# A nanobody against a Paenibacillus L,D-transpeptidase domain

The surface this nanobody covered was a helical face of its target, together with the loops alongside it. The target was the catalytic domain of a Paenibacillus L,D-transpeptidase family protein.

Target sequence: MGYHIRVNLNANRTKLGSLKMYNDSGALVFGPVQALGRSEYGYSWSQTDGHTPTGVYSAAISKEPMPQTVKNKRSYGPSKYIIMDPVSGNALIAEQNGRSGLWIHGGDPADTGAPSYPLRPTHGCVRLSNEDQHSLIYVLSTLGGGTGKVTIAEV

Starting nanobody: QVQLQESGGGLEQPGGSLRLSCATSGVFGSVLLRGWYRQAPGKQRELVATFVKGRGIKYADFVEGRFTISRDNAKNTVYLQMNGLRPEDTAVYYCHALMTLEGSTVYQNYWGQGTQVTVSS

Structure prediction before any mutation:
């Protein structure tokens, strides 16, 4: 049982990209939703804490959300996250350079008091809104909730 | 095409009750989530309660048994019975669905316009 998440990031990483999810049969089942693969430091994808590397990753859903401290709720949101393990492309090169811990996760918006948006930068993870991450996890559960693939490209 | 419309908000005293309704119009397919979020001034929108297809009902921890979600499928309407209201329940309450349109496999989020609930301090 599997799934394929496609993340299309803007080559200008300060701008929003999109996320879509497909089932085993190649049918679209979720999205598009807004996504951001921007480093808060503006570093290259090849550096630690840089922009999200393009490439292919294997994916698994976390067993639990992050512990719901004030800091973690702001940074990751209340939903489970998707662990991305590099398989090929720049993703694999970045891992060989020492990058690790890349996820798809939620988190609170940039401005205090703002609704779900605007999305905040990360240290290289792909960020969705809290609502979109929540919905993604529930749609994933309809596909068996196991392992899958994430493809990240610039467009 | 698909519209969600909330009603039933208003002003209430602490300890009071309100019943919110959300009618869904239009033609839709599979419904995975259907429920309520809220957003207080200066805060993020947060889940209150939702039906989860095949799993039953999920409530946010802050509900603490005070709110009950229910539905009438013949009317395509979901309800939120809110008892024991507190000033911190003051917010705009939004109807939400994660569903497909008729003939589609694609799940998307649909939101109502919101209904104001105000609990005096």
């Amino acid at each position: 049982m599997g799934y394929h998440i496609r993340v299309n990031l803007n080559a200008n990483r300060t701008k929003l990209g999109s996320l879509k999810m497909y089932n085993d049969s190649g049918a679209l089942v979720f999205g598009p939703v807004q996504a951001l693969g921007r480093s808060e430091y503006g570093y290259s994808w090849s550096q630690t804490d840089g922009h999200t590397p393009t490439g292919v990753y294997s994916a698994a859903i976390s067993k639990e959300p992050m512990p719901q401290t004030v800091k973690n709720k702001r940074s990751y949101g209340p939903s489970k996250y998707i662990i991305m393990d590099p398989v090929s492309g720049n993703a694999l090169i970045a891992e060989q350079n020492g990058r690790s811990g890349l996820w798809i996760h939620g988190g609170d918006p940039a401005d205090t008091g703002a609704p779900s948006y605007p999305l905040r930068p990360t240290h290289g993870c792909v960020r969705l809104s809290n609502e979109d991450q929540h919905s993604l996890i529930y749609v994933l559960s309809t596909l068996g909730g196991g392992t899958g693939k994430v493809t990240i490209a610039e467009v | 095409q698909v519209q969600l419309q909330e009603s039933g908000g208003g002003l209430e005293q602490p300890g009071g009750s309100l019943r919110l309704s959300c009618a869904t119009s239009g033609v839709f397919g599979s419904v995975l989530l259907r429920g309520w979020y809220r957003q207080a001034p200066g805060k993020q929108r947060e889940l209150v309660a939702t039906f989860v297809k095949g799993r039953g009902i999920k409530y946010a921890d802050f509900v603490e048994g005070r709110f009950t979600i229910s539905r009438d499928n013949a009317k395509n309407t979901v309800y939120l019975q809110m008892n024991g209201l507190r000033p911190e329940d003051t917010a705009v309450y939004y109807c939400h669905a994660l569903m497909t349109l008729e003939g589609s496999t694609v799940y998307q989020n649909y939101w109502g316009q919101g209904t104001q609930v105000t609990v005096s301090s």

Residues are numbered sequentially along each chain, with no antibody scheme. Every structure and every effect on binding that we will discuss was a computed estimate, never a measurement.

At the start, the binder's CDR3 ran along the target's Leu28 to Phe30, while CDR1 and CDR2 met the helix around Tyr138. The framework reached the target's Glu131 and His134. Each step altered the working design, meaning the best one so far.

## 1. Positions 98 and 106

Valine in place of Leu98 and tyrosine in place of Val106 made the binder far less sticky in the prediction. Both sat in CDR3, where Leu98 had rested on the target's Ser135, and Val106 on its Leu28 and Phe30. The variant had no reliable pose, so we could not tell whether the shorter side chain or the bulkier one was responsible.

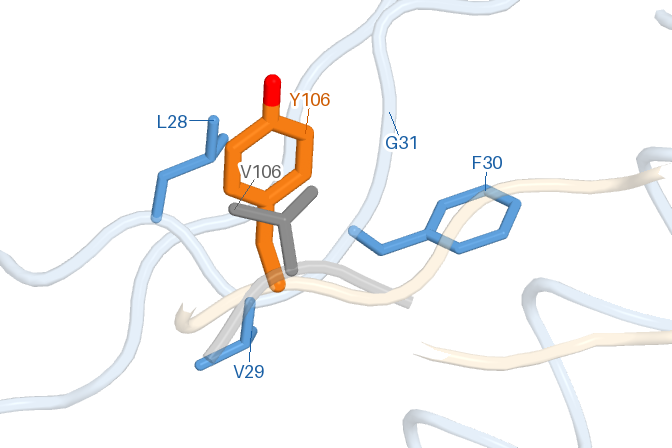
Tyrosine in place of Val106 beside target Leu28 to Gly31, with the old side chain gray, the new one orange and the target blue. Dashes in these pictures mark polar contacts in a single prediction; the text counts only contacts that most of the models share.

## 2. Positions 106 and 109

The binder received phenylalanine in place of Val106 and leucine in place of Asn109. What followed for predicted binding was severe impairment. Asn109 had hydrogen-bonded to the target's Asp132 and Ser135, which a leucine side chain cannot do. That loss was a plausible cause, as was the ring at 106, but the complex was too uncertain to say.

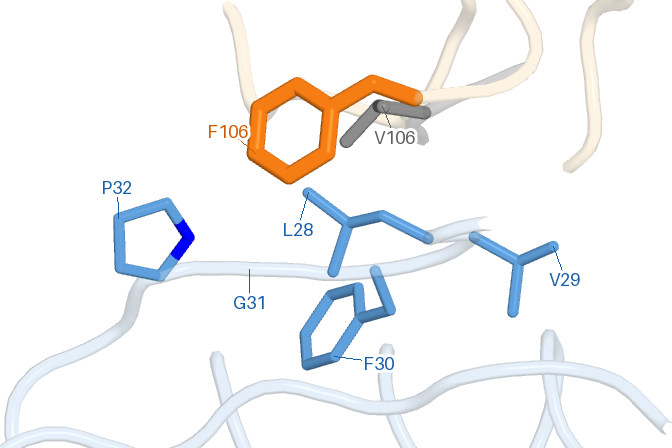
Phenylalanine in place of Val106, laid onto the earlier pose near target Leu28 to Pro32.

## 3. Positions 52 and 98

Owing to glutamate in place of Val52 and glycine in place of Leu98, the modeled complex weakened greatly. Val52, in CDR2, had lain against the target's Tyr138. The pair put a charge at that nonpolar contact and removed the side chain covering the target's Ser135. Either could have hurt, and no dependable pose emerged.

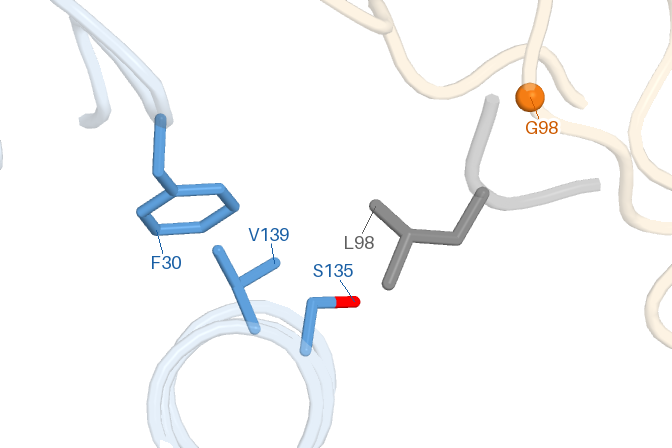
Glycine in place of Leu98, laid onto the earlier pose near target Phe30, Ser135 and Val139.

## 4. Positions 105 and 107

With isoleucine in place of Thr105 and arginine in place of Tyr107, the predicted interaction lost much of its strength. In CDR3, Thr105 had hydrogen-bonded to the backbone of the target's Leu28. Tyr107 had paired backbone to backbone with the target's Val29 and leaned on its Val139. The variant could not be placed convincingly, perhaps because arginine's charge suited that greasy neighborhood poorly.

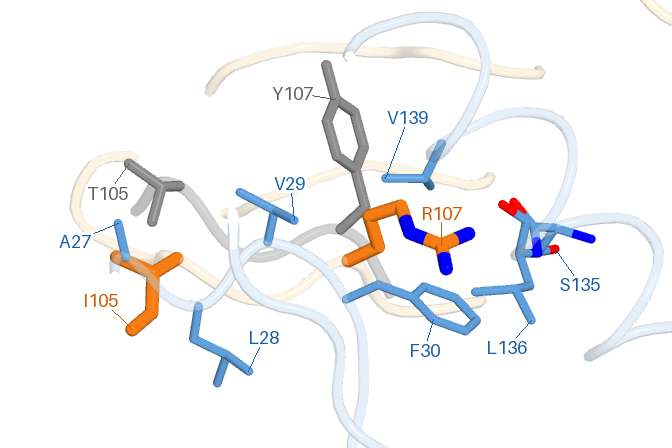
Arginine in place of Tyr107 and isoleucine in place of Thr105, laid onto the earlier pose near target Ala27 to Phe30 and Val139.

## 5. Positions 98 and 107

The modeling suggested that phenylalanine in place of both Leu98 and Tyr107 loosened binding greatly. These were conservative substitutions: one enlarged the side chain over the target's Ser135, and the other only removed a hydroxyl from the ring by its Val139. Yet no trustworthy pose remained, hinting that this region needed a particular fit as well as nonpolar character.

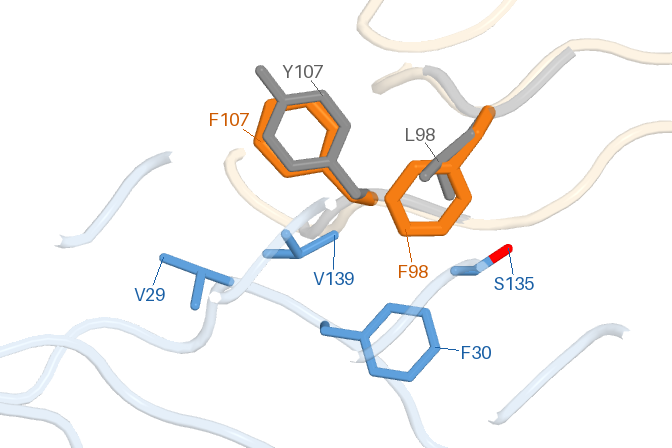
Phenylalanine in place of Leu98 and Tyr107, laid onto the earlier pose near target Val29, Phe30, Ser135 and Val139.

## 6. Positions 105 and 107

Binding-wise, the variant with arginine in place of Thr105 and leucine in place of Tyr107 was predicted to be badly impaired. It put a long, charged side chain by the target's Leu28 and gave up the ring against its Val139. Leucine could in principle have kept the backbone bond to the target's Val29, but the pose was too doubtful to check.

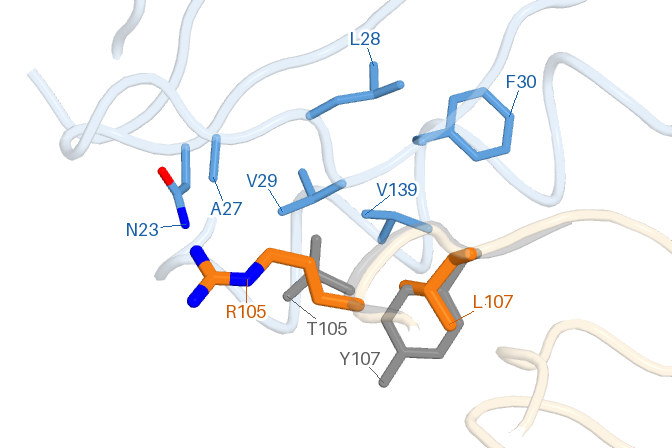
Leucine in place of Tyr107 and arginine in place of Thr105, near target Ala27 to Phe30 and Val139.

## 7. Positions 98 and 105

Alanine in place of Leu98 and proline in place of Thr105 rendered the binder much less sticky in the model. Alanine offered little to cover the target's Ser135. Proline lacked the hydroxyl that could reach the target's Leu28, and may have bent CDR3. With no settled pose, both explanations remained guesses.

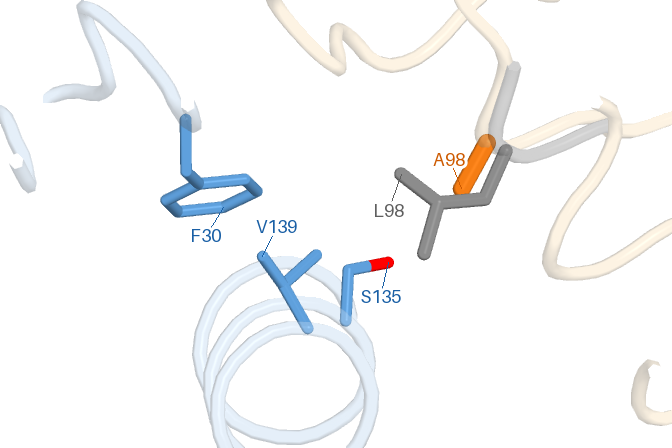
Alanine in place of Leu98, near target Phe30, Ser135 and Val139.

## 8. Positions 33 and 105

The binder took alanine in place of Leu33 and valine in place of Thr105. The predicted result was a plain impairment. Ala33, in CDR1, still met the target's Tyr138, as the binder's Leu98 now did too. Val105 lost threonine's hydrogen bond and only grazed the target's Leu28 and Val29. Either thinner cover on the tyrosine or the missing bond could have mattered. The starting sequence was still our working design.

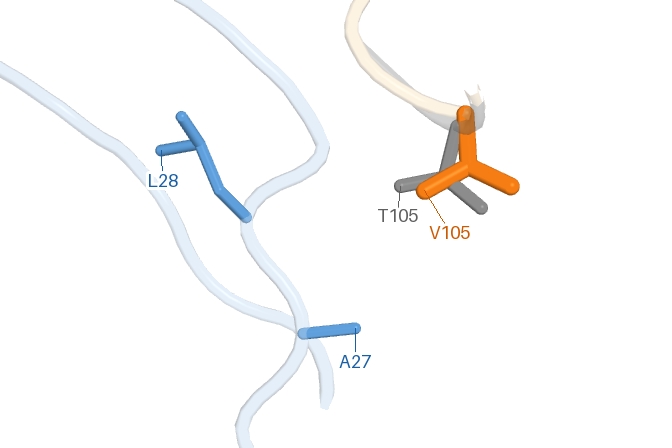
Valine in place of Thr105, near target Ala27 and Leu28.

## 9. Positions 32 and 105

With tyrosine in place of Leu32 and serine in place of Thr105, the computed complex weakened sharply. Leu32, in CDR1, had nestled among the target's Tyr138, Val139 and Thr142. Serine kept a hydroxyl at 105, so crowding by the new ring was a reasonable suspicion, though there was no firm pose to confirm it.

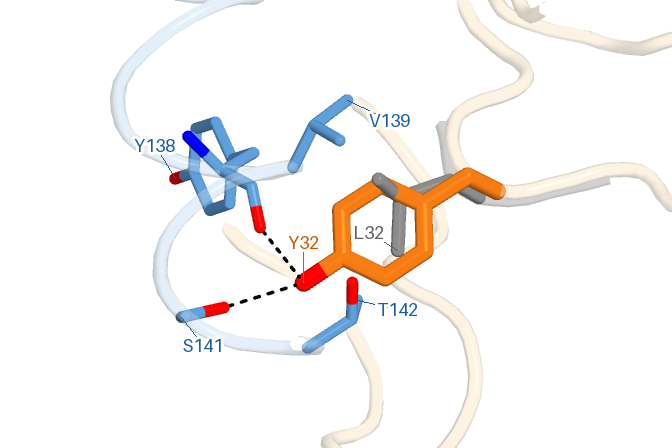
Tyrosine in place of Leu32, near target Tyr138, Val139, Ser141 and Thr142.

## 10. Positions 33 and 107

The variant carrying proline in place of Leu33 and histidine in place of Tyr107 lost a great deal of predicted strength against the working design. Proline might have distorted CDR1 at the target's Tyr138, while histidine offered its Val139 a smaller, more polar ring. Again the binder found no clear seat.

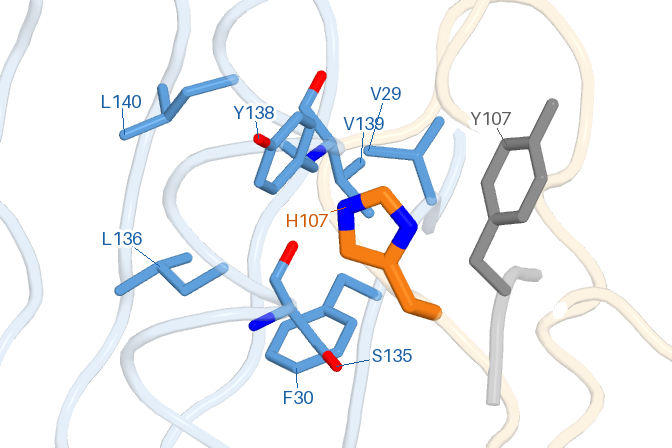
Histidine in place of Tyr107, laid onto the earlier pose near target Val29, Phe30 and Val139.

## 11. Positions 105 and 106

The modeled complex suggested that valine in place of Thr105 and leucine in place of Val106 tightened binding. Val105 gave up the bond to the backbone of the target's Leu28 and settled against its Val29. Leu106 kept the contacts with the target's Leu28 and Phe30 and reached Val29 as well.

Broader nonpolar contact apparently outweighed the lost hydrogen bond. Notice that the same valine had been part of a weaker prediction in step 8, so its company mattered. Both substitutions entered the working design.

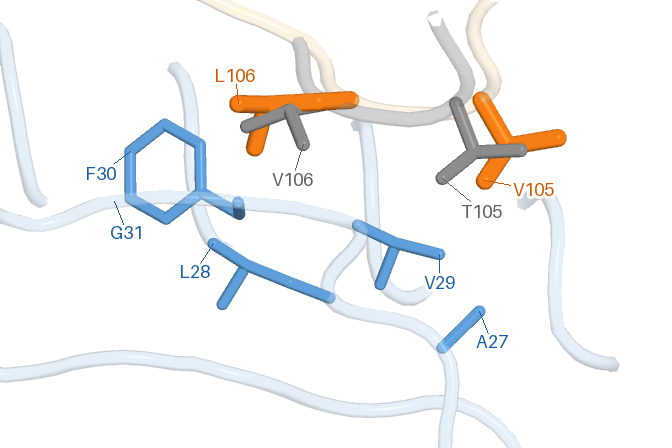
Leucine in place of Val106 and valine in place of Thr105, along target Ala27 to Gly31.

## 12. Positions 52 and 58

As for predicted binding, the variant with isoleucine in place of Val52 and glutamate in place of Lys58 was improved. Ile52 stayed on the target's Tyr138, with a little more bulk. Lys58, also in CDR2, had only brushed that tyrosine, whereas Glu58 hydrogen-bonded to it and to the target's His134. In the framework, Leu47 came against His134, and Tyr37 lost its bond to it.

A carboxylate is a good acceptor for tyrosine and histidine donors, which could explain the gain, although isoleucine may have shared in it. Both were carried forward.

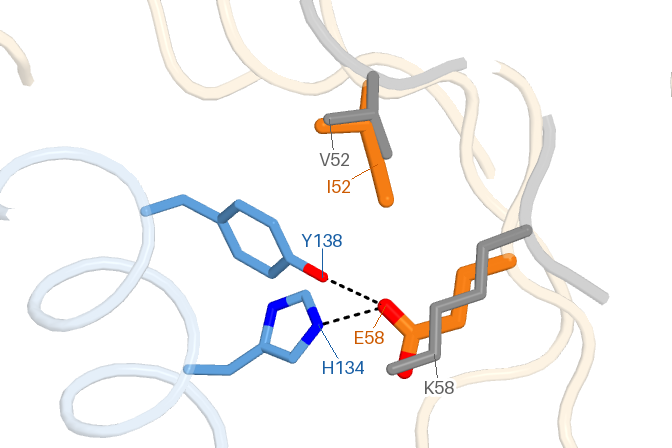
Glutamate in place of Lys58 and isoleucine in place of Val52, beside target His134 and Tyr138.

## 13. Positions 58 and 106

Asparagine in place of Glu58 and tyrosine in place of Leu106 left the binder far less sticky by prediction. The shorter, neutral Asn58 lost the bonds to the target's His134 and Tyr138, retaining just a faint touch on the histidine. Tyr106 kept leucine's contacts and added a hydrogen bond to the backbone of the target's Gly31. The contacts therefore pointed toward position 58, though a cost from the ring could not be excluded.

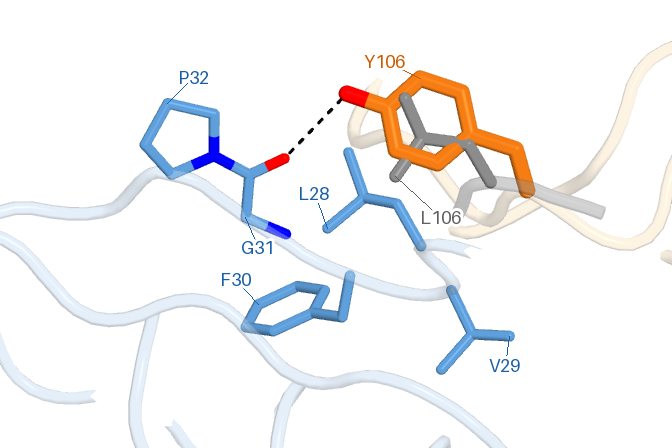
Tyrosine in place of Leu106, along target Leu28 to Pro32.

## 14. Positions 58 and 107

The binder was changed by isoleucine in place of Glu58 and leucine in place of Tyr107. A large predicted impairment followed. Isoleucine had no acceptor for the target's His134 and Tyr138, and leucine again removed the ring from its Val139. No credible pose survived to separate these effects.

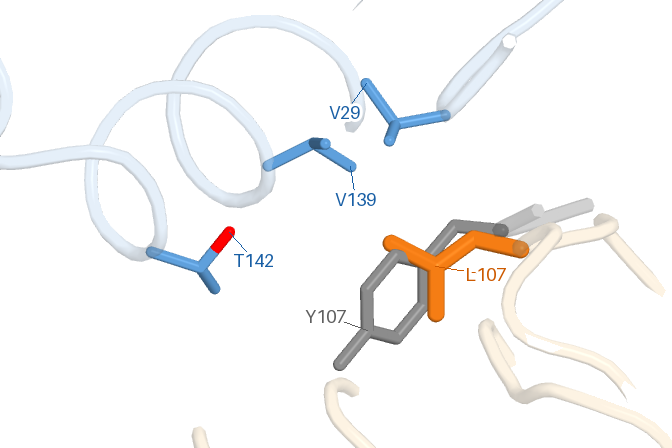
Leucine in place of Tyr107, laid onto the earlier pose near target Val29, Val139 and Thr142.

## 15. Positions 30 and 54

Owing to threonine in place of Ser30 and aspartate in place of Gly54, the modeled complex strengthened. Neither position, in CDR1 and CDR2 respectively, touched the target consistently before or after, so the contacts did not explain the gain. An effect on loop shape was conceivable. Both joined the working design.

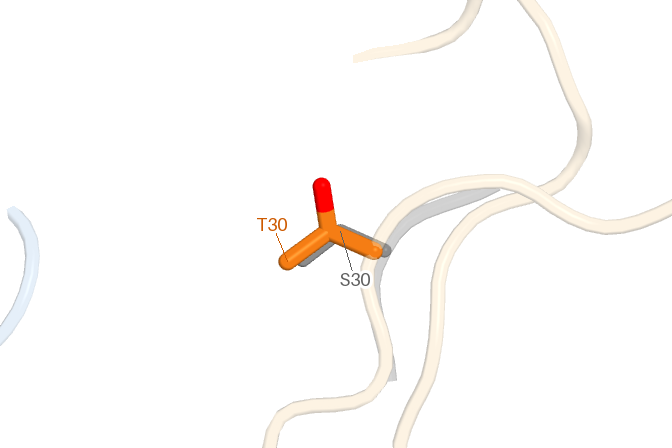
Threonine in place of Ser30, with no target residue close enough to draw.

## 16. Positions 52 and 105

The predicted interaction lost strength with arginine in place of Ile52 and threonine in place of Val105. Arg52 still lay on the target's Tyr138, but the binder's Glu58 lost its bond to that residue. Thr105 merely skimmed the target's Ala27 to Val29, without regaining its original hydrogen bond. Arginine may have disturbed the arrangement around the tyrosine, though it was not tested alone.

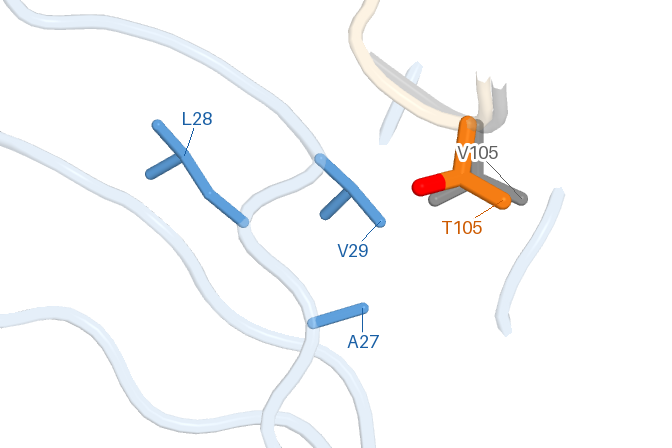
Threonine in place of Val105, near target Ala27, Leu28 and Val29.

## 17. Positions 55 and 105

The modeled complex suggested that valine in place of Arg55 and threonine in place of Val105 left binding about unchanged. Arg55, in CDR2, had made only glancing contact with the target's Ser141, and valine made none that lasted. This time Thr105 bonded to the backbone of the target's Leu28, while the binder's Arg45 lost its salt bridge to the target's Glu131. Position 105 thus seemed able to use either residue, unless opposing effects had canceled. The working design stayed as it was.

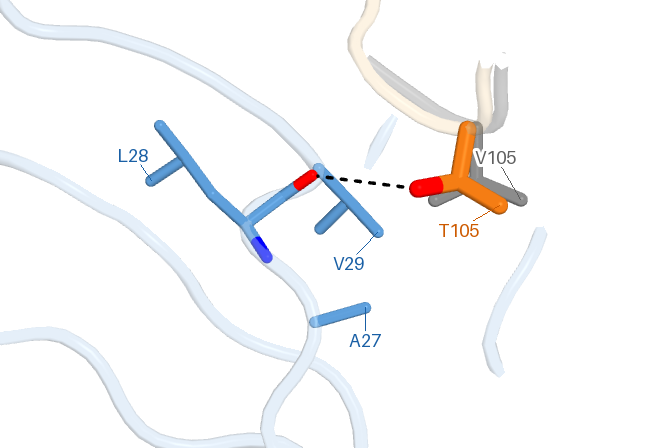
Threonine in place of Val105, beside target Ala27, Leu28 and Val29.

## What the predictions favored

The best design came from step 15, with a confident modeled interface and much better predicted binding than the start. Its new residues were Thr30, Ile52, Asp54, Glu58, Val105 and Leu106.

Final nanobody: QVQLQESGGGLEQPGGSLRLSCATSGVFGTVLLRGWYRQAPGKQRELVATFIKDRGIEYADFVEGRFTISRDNAKNTVYLQMNGLRPEDTAVYYCHALMTLEGSVLYQNYWGQGTQVTVSS

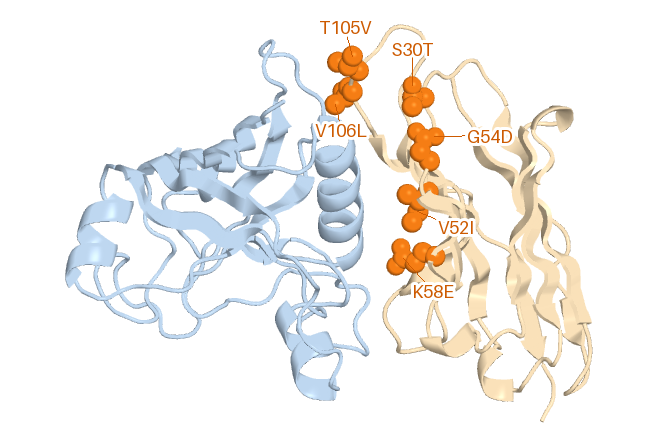
The whole final complex, with the target pale blue, the binder pale orange and the side chains that differ from the start as orange spheres.

Since substitutions came in pairs, the lessons for single positions were inferences. Along the target's Leu28 to Phe30, the predictions favored leucine at binder position 106 and a small branched residue, valine or threonine, at 105. Beside them they favored keeping Tyr107, its backbone paired with the target's Val29 and its ring on Val139.

On the helix, they favored aliphatic cover around the target's Tyr138 from Leu32, Leu33 and Ile52, with Leu98 over the target's Ser135 and Val139. Polar partners completed the interface: Glu58 for the target's His134 and Tyr138, Asn109 for its Asp132 and Ser135, and Arg45 for its Glu131, against which the binder's Tyr37 and Trp111 also rested.

The choices to avoid were those seen only in weaker predictions: rings at 32 or 106, a charge at 52, proline in the contacting loops, and the tested replacements for Leu33, Glu58, Leu98, Tyr107 and Asn109. Overall, the predictions favored closely fitted nonpolar side chains on this target, bordered by well-placed hydrogen bonds.